# Shaping a nanobody against a putative pterin-4-alpha-carbinolamine dehydratase

The nanobody covers a largely hydrophobic surface formed by neighbouring helices, a leucine-rich C-terminal tail and a short stretch near the N-terminus. That surface belongs to a putative pterin-4-alpha-carbinolamine dehydratase from Pseudomonadota.

Target sequence: MTTTTPSSMLPKKDWSRESRRALSPTEVVAQLGLLPGWRLAGDGADVAIEKSFTFANYHETMAFVNAVAFIAHVQDHHPDLSVHYGRCTVRLNTHDVGGISATDVECATRIDALLLLQAA

Starting nanobody: QVQLQESGGGLVQPGGSLRLSCAASGTIISLSAMGWYRQAPGKERELVASIYFSGRTKYAESVEGRFTISRDNVKNTLYLQMNSLKPEDTAMYYCRDAITQSWGQGTQVTVSS

The two are predicted to dock like this:
Amino acid sequence: MTTTTPSSMLPKKDWSRESRRALSPTEVVAQLGLLPGWRLAGDGADVAIEKSFTFANYHETMAFVNAVAFIAHVQDHHPDLSVHYGRCTVRLNTHDVGGISATDVECATRIDALLLLQAA
Amino acid sequence: QVQLQESGGGLVQPGGSLRLSCAASGTIISLSAMGWYRQAPGKERELVASIYFSGRTKYAESVEGRFTISRDNVKNTLYLQMNSLKPEDTAMYYCRDAITQSWGQGTQVTVSS
């Protein structure tokens, strides 16, 4: 009998060794240029990046949601999700800094990779 | 701690076959997008095969029809079946997990006439 998970801890990012800050508007624009389909949403302290992902049915939508949850766990950084039959909208910000941080960009990159891996 | 351990590489003649394995721990490959990449000397690392959480697969044009990516979710292991090998397939082969962004150490495949 082989088990895939019971004795292993899932990895989790240790933020205690990293400084997080809100990216400047110029930095955000530059990062969004590298993130196809992600856009600004909200304003002020609620500013975020968000992207909608579409699927053929609810089962595929929820499989995507579960994969995003794993990324959120690994990064110890959790997006807001709006989940519908064939669509999931992912919204990321870093409320500790009142804006968008490099963590949000990293999470967005990993979420995009769930649907299309890129060259290294 | 995420570990990806590639194995199954070696020396093979043109037209031969090899099966690469990537044993994973600290991640759940069935939830992720998993890829096999290769890097030949003096070249950039390139994606050759990918499998997504839905089971959908994609291949580089250069290997399509010859390579097959698969996974065993019970063993948490990714595979690459490589058939009809050519000298151009000679490279270090790596697996990667999209969720953790982890790489393995690689396994060498050498196709020599």

All structures and binding effects here are model predictions, and experiments might show something different. Residues are numbered sequentially along each chain, without an antibody scheme. Each variant is built from and compared with the reference, the best design so far.

## The helical face and the C-terminal tail

Binder Leu31 in CDR1 rests on target Phe70, and binder Ala33 sits against target Leu114 and Leu117. What happens when both become aromatic, through L31Y and A33F? The predicted effect is strongly negative. No reliable binding pose emerges. Phenylalanine may crowd the space that alanine fits, but this pair cannot separate the two substitutions.

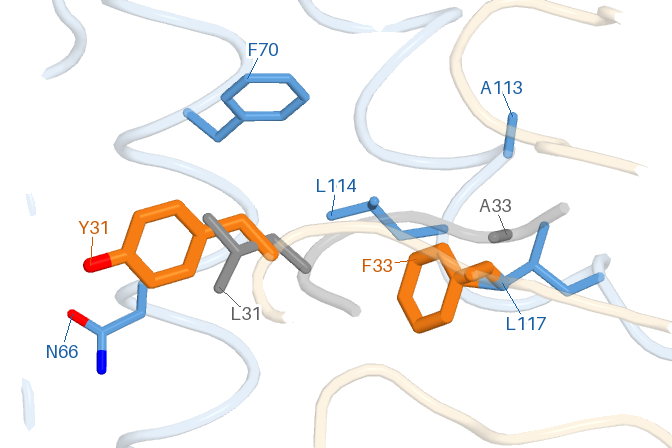
A33F and L31Y near target Phe70, Leu114 and Leu117, with old side chains gray, new ones orange and target residues blue. Only one of the repeated predictions is pictured each time, with dashes for its possible hydrogen bonds; the discussion ignores those that don't recur across predictions.

Binder Tyr52 in CDR2 lies along target Leu114, Leu115 and Leu116 and hydrogen-bonds to the backbone of Leu117. How does the smaller ring of Y52H fare? It has a large negative predicted effect. The nanobody's placement becomes uncertain, perhaps because histidine cannot both cover the leucines and reach the backbone.

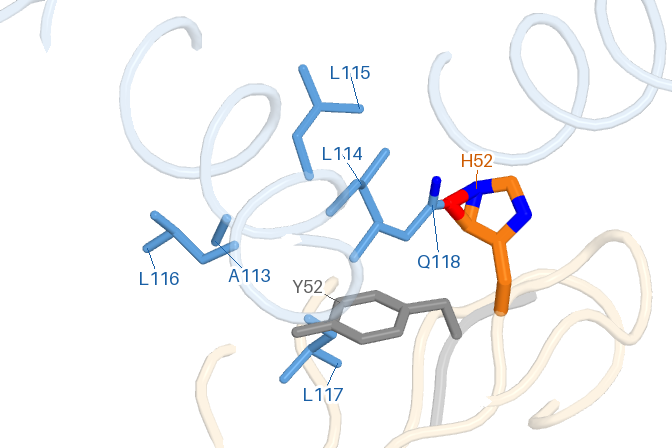
Y52H beside target Leu114, Leu115, Leu116 and Leu117.

What about Y52K, which offers those same leucines a long, flexible side chain? Here too the predicted effect is strongly negative, and no dependable complex forms in the model. Lysine can donate hydrogen bonds, but it lacks a flat ring, and its charge probably suits this oily patch poorly.

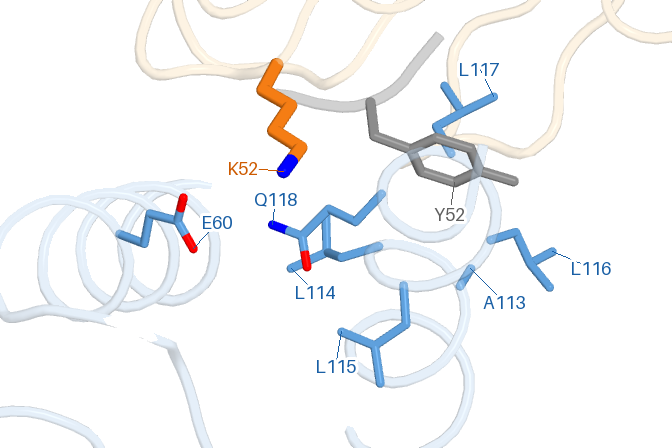
Y52K with target Glu60 and the stretch from Ala113 to Gln118.

Binder Arg96 in CDR3 has no consistent contact with the target. What does R96F do? The predicted effect is positive, and this variant becomes the reference. Phe96 meets target Leu117, as does binder Ser50. Binder Leu47 gains packing and a backbone-to-backbone hydrogen bond with target Ala119, while binder Tyr37 and Arg45 let go of target Ala120. Trading a charge for a hydrophobic ring seems to give the tail a better seat.

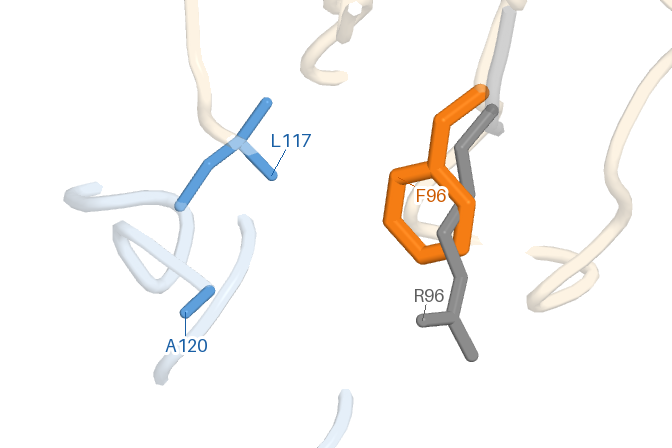
R96F near target Leu117 and Ala120.

## CDR1 and the rim of the interface

In this reference, binder Ile28 touches target Leu10 and Phe70, while binder Ala33 still faces target Leu114 and Leu117. How do I28T and A33V work together? Their predicted effect is sharply negative, leaving no trustworthy pose. Threonine may give up hydrophobic contact, valine may crowd the leucines, or both.

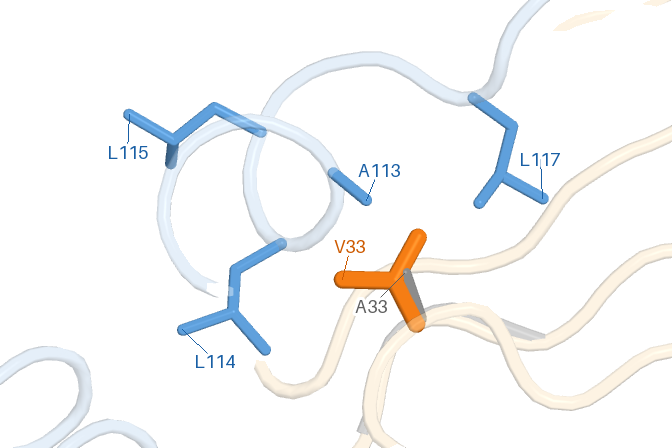
A33V, laid onto the earlier design's pose, near target Ala113, Leu114 and Leu117.

Binder Gly26 in CDR1 grazes target Met9, Leu10 and Pro11, and binder Lys58 in CDR2 leans on target Leu116. What follows from G26E with K58M? The predicted effect is about neutral, so neither is kept. Glu26 stays peripheral, and Met58 preserves the Leu116 contact, suggesting that this contact needs no charge. Elsewhere, binder Val2 loses target Pro11, and binder Phe53 loses target Leu114.

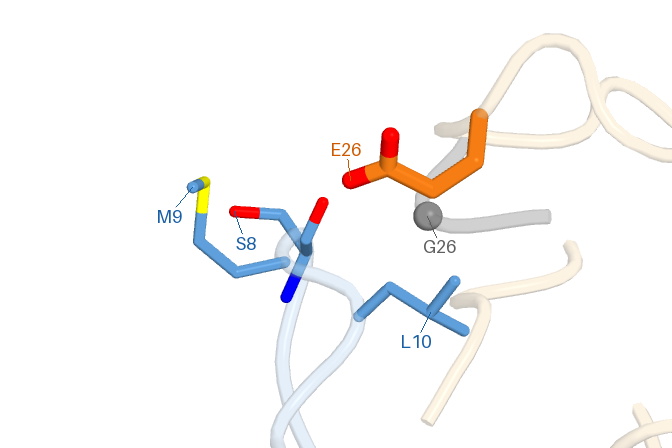
G26E near target Ser8, Met9 and Leu10, with the old binder laid onto the new pose.

What if L31R replaces the binder leucine lying on target Phe70? A large negative effect is predicted, with no settled binding arrangement. Arginine can stack on aromatic rings, but here the cost of shielding its charge from water may outweigh that attraction.

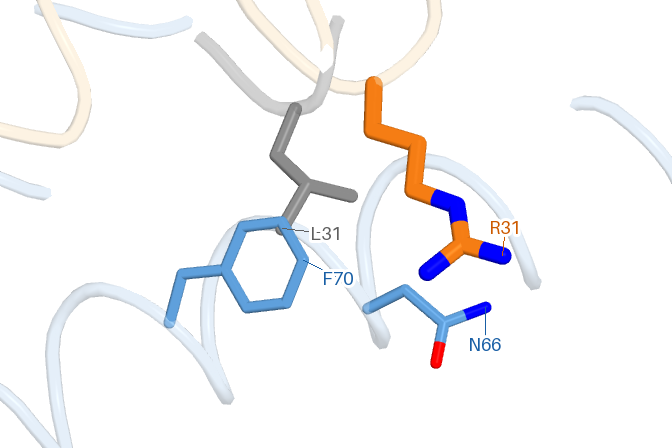
L31R beside target Asn66 and Phe70.

Binder Thr27 in CDR1 only brushes target Met9 and Phe70. What comes of T27V, which swaps a hydroxyl for a methyl group? The predicted effect is strongly negative, and the binder cannot be placed reliably. Such faint contacts do not explain the result; threonine might help shape the loop.

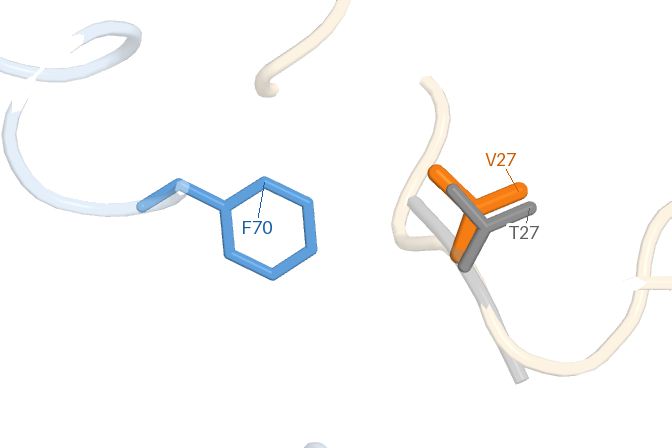
T27V near target Phe70.

Binder Lys58 contacts target Leu116, and binder Gln101 in CDR3 lies against target Arg110. How does the hydrophobic pair K58F and Q101L fare? Its predicted effect is heavily negative, with no convincing pose. A rigid ring may fit position 58 less well than lysine or methionine, or the target's arginine may prefer a polar neighbour.

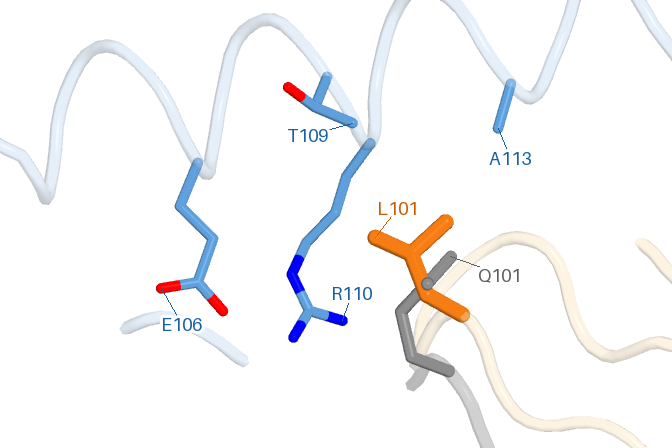
Q101L among target Glu106, Thr109, Arg110 and Ala113.

Binder Gly26 skims target Met9 through Pro11, while binder Ser54 in CDR2 has no regular partner. What do G26N and S54L bring? The predicted effect is positive, and both join R96F in the reference. Asn26 makes only glancing contact in this model, whereas Leu54 reaches target Glu60. Leucine may cover the nonpolar part of that glutamate, though neither substitution is tested alone.

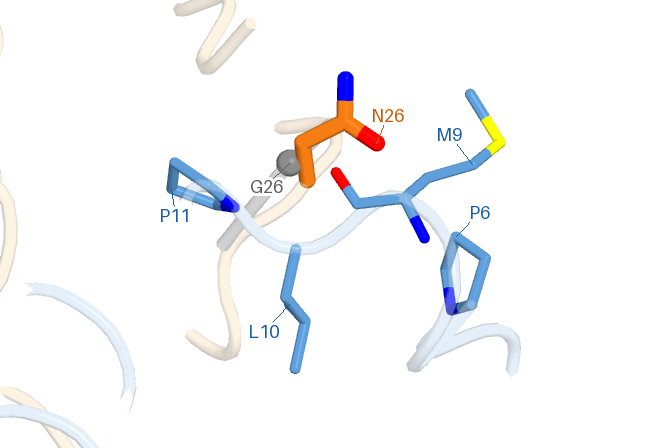
G26N near target Pro6, Met9, Leu10 and Pro11.

## The loops around target Phe70

Binder Leu31 now touches target Asn66 and Phe70. What does L31Y do by itself? The predicted effect is essentially neutral, and leucine stays. Tyr31 keeps the Phe70 contact but not the one with Asn66, so a ring appears acceptable. This points to A33F as the likelier problem in the earlier aromatic pair, although the reference has since changed.

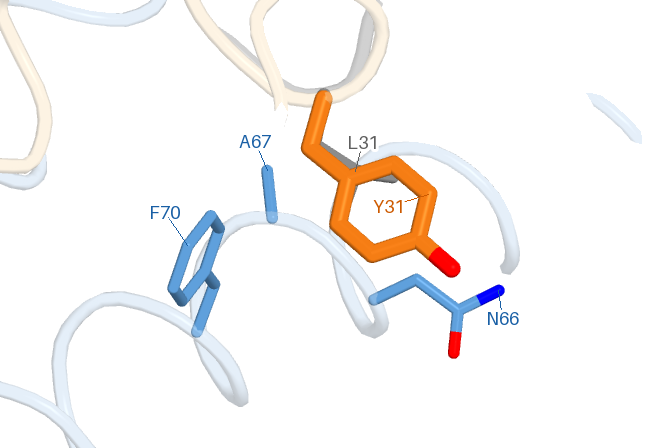
L31Y beside target Asn66, Ala67 and Phe70.

Binder Ile99 in CDR3 nestles against target Phe70, Ile71 and Leu114, and its backbone hydrogen-bonds to target Arg110. What happens when I99V trims away a carbon? The predicted effect is positive, and Val99 enters the reference. It retains Phe70, Ile71 and the hydrogen bond while giving up Leu114, and binder Ala98 loses target Ala113. Lost contacts do not explain a gain, but valine may fit with less strain.

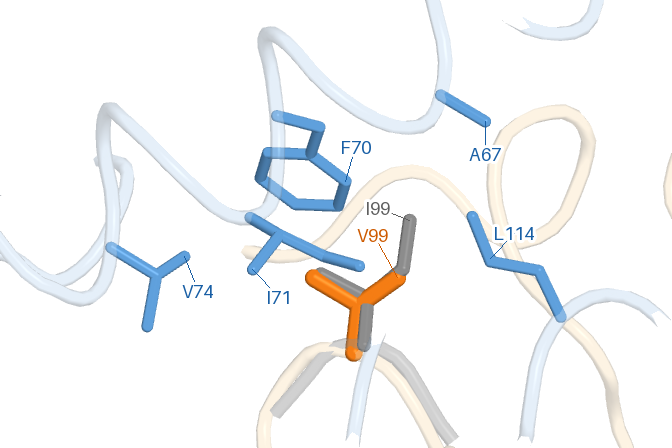
I99V among target Phe70, Ile71, Val74 and Leu114.

Binder Thr27 lightly touches target Leu10 and Phe70, and binder Val99 sits on target Phe70 and Ile71. How do T27S and V99F fare? Together they have a strongly negative predicted effect. Phe99 adds target Ala67 and Leu114, but Ser27 has no stable contact, binder Leu31 loses target Asn66 and Phe70, and binder Val2 loses target Pro11. The large ring may displace CDR1, or serine may loosen that loop.

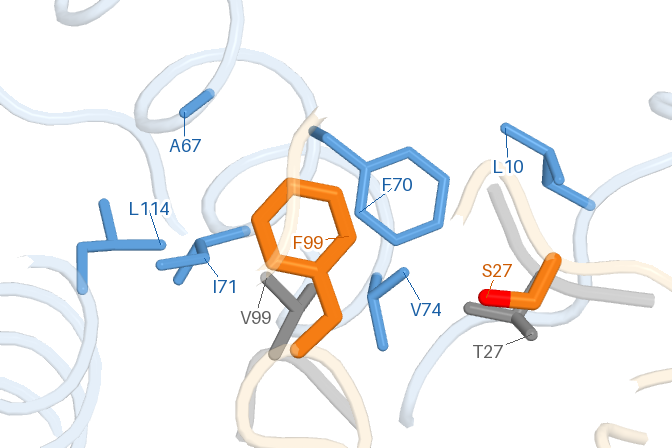
V99F and T27S with target Leu10, Ala67, Phe70, Ile71 and Leu114.

## The target's two ends

In the current reference, binder Asn26 meets target Met9, and binder Ser50 in CDR2 meets target Leu117. What results from N26I and S50I? The predicted effect is strongly negative, and the binding mode becomes unclear. Both partners are hydrophobic, yet isoleucine may be too bulky beside the tail or may distort CDR1.

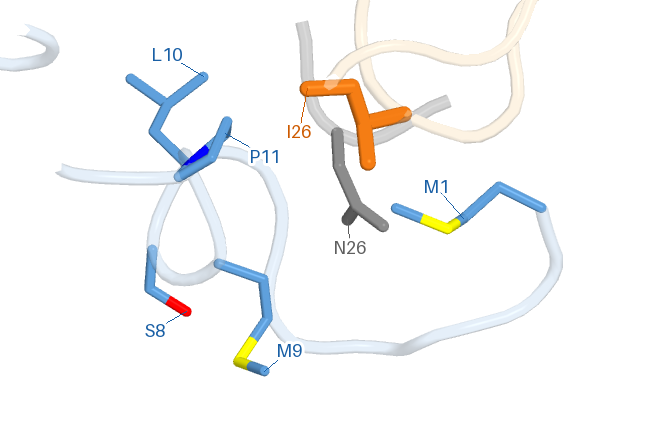
N26I near target Ser8, Met9, Leu10 and Pro11.

Binder Thr27 grazes target Leu10 and Phe70, while binder Tyr52 spans target Leu114 through Leu117. What about T27R with Y52I? The pair carries a large negative predicted effect. Arg27 reaches target Met9, and binder Phe53 and Thr100 gain target Ala67 and Val74, respectively. Ile52, however, holds only target Leu114 and Leu115 and loses the backbone hydrogen bond. That loss is a plausible cause given the other Tyr52 variants, though Arg27 may contribute.

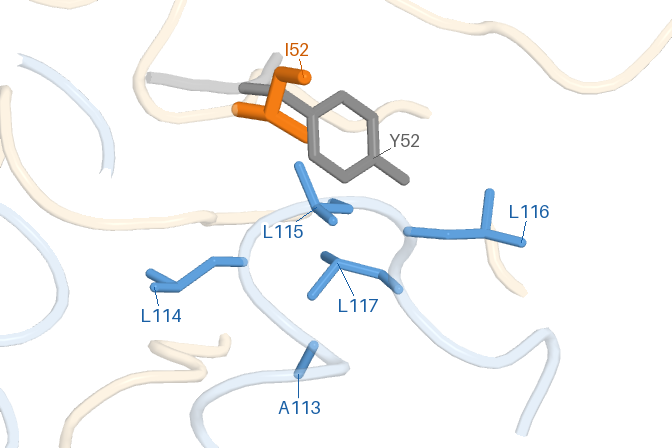
Y52I beside the target stretch from Ala113 to Leu117.

What if T27Y alone replaces the threonine that skims target Leu10 and Phe70? The predicted effect is sharply negative. Tyr27 engages target Pro11 and Phe70, and binder Ala98 regains target Ala113. However, binder Ile28 loses target Leu10 and Phe70, and binder Leu31 also leaves Phe70. As with valine, removing threonine may alter the loop, here at its neighbours' expense.

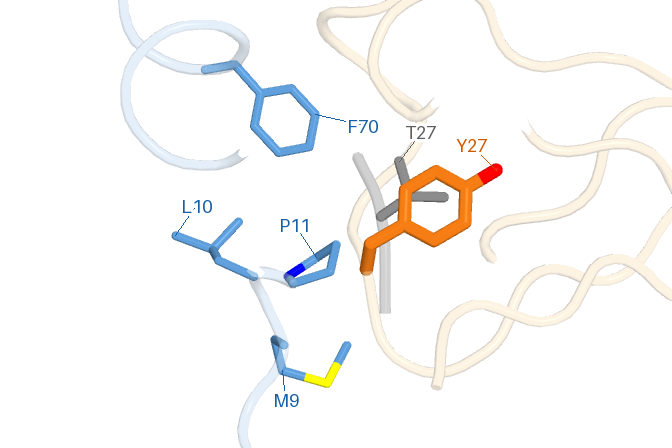
T27Y with target Met9, Leu10, Pro11 and Phe70.

## The whole interface

The best design carries G26N, S54L, R96F and I99V. Their combined predicted effect relative to the start is strongly positive, and the interface is modelled with confidence.

Final nanobody: QVQLQESGGGLVQPGGSLRLSCAASNTIISLSAMGWYRQAPGKERELVASIYFLGRTKYAESVEGRFTISRDNVKNTLYLQMNSLKPEDTAMYYCFDAVTQSWGQGTQVTVSS

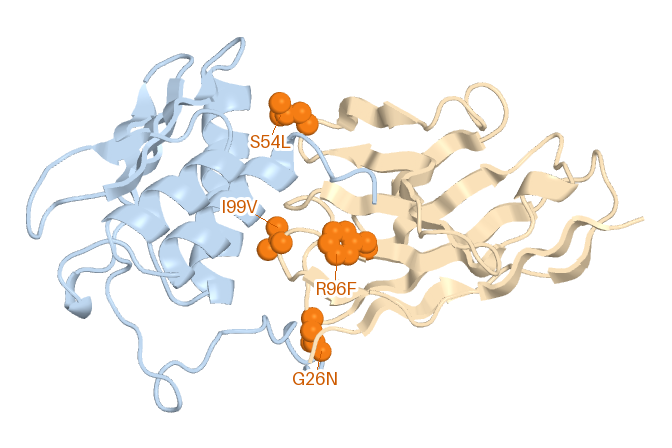
The final complex, with the target pale blue, the binder pale orange and side chains that differ from the start as orange spheres.

Along the target's leucine-rich end, the predictions favor hydrophobic cover combined with hydrogen bonds to its backbone. Binder Tyr52 supplies both, Phe53 and Phe96 add aromatic surface, and Tyr37, Leu47 and Arg56 make further hydrogen bonds. Small side chains at binder positions 33 and 50 appear safest, though that evidence comes from paired substitutions.

Around target Phe70, the predictions favor binder Ile28, leucine or tyrosine at 31, and a compact valine at 99. At the rim, they favor binder Asn26 and Leu54 together, with Thr27 retained. They argue against replacing Tyr52, placing arginine at 31, or adding bulk that wins new contacts while costing CDR1 its hold on target Phe70.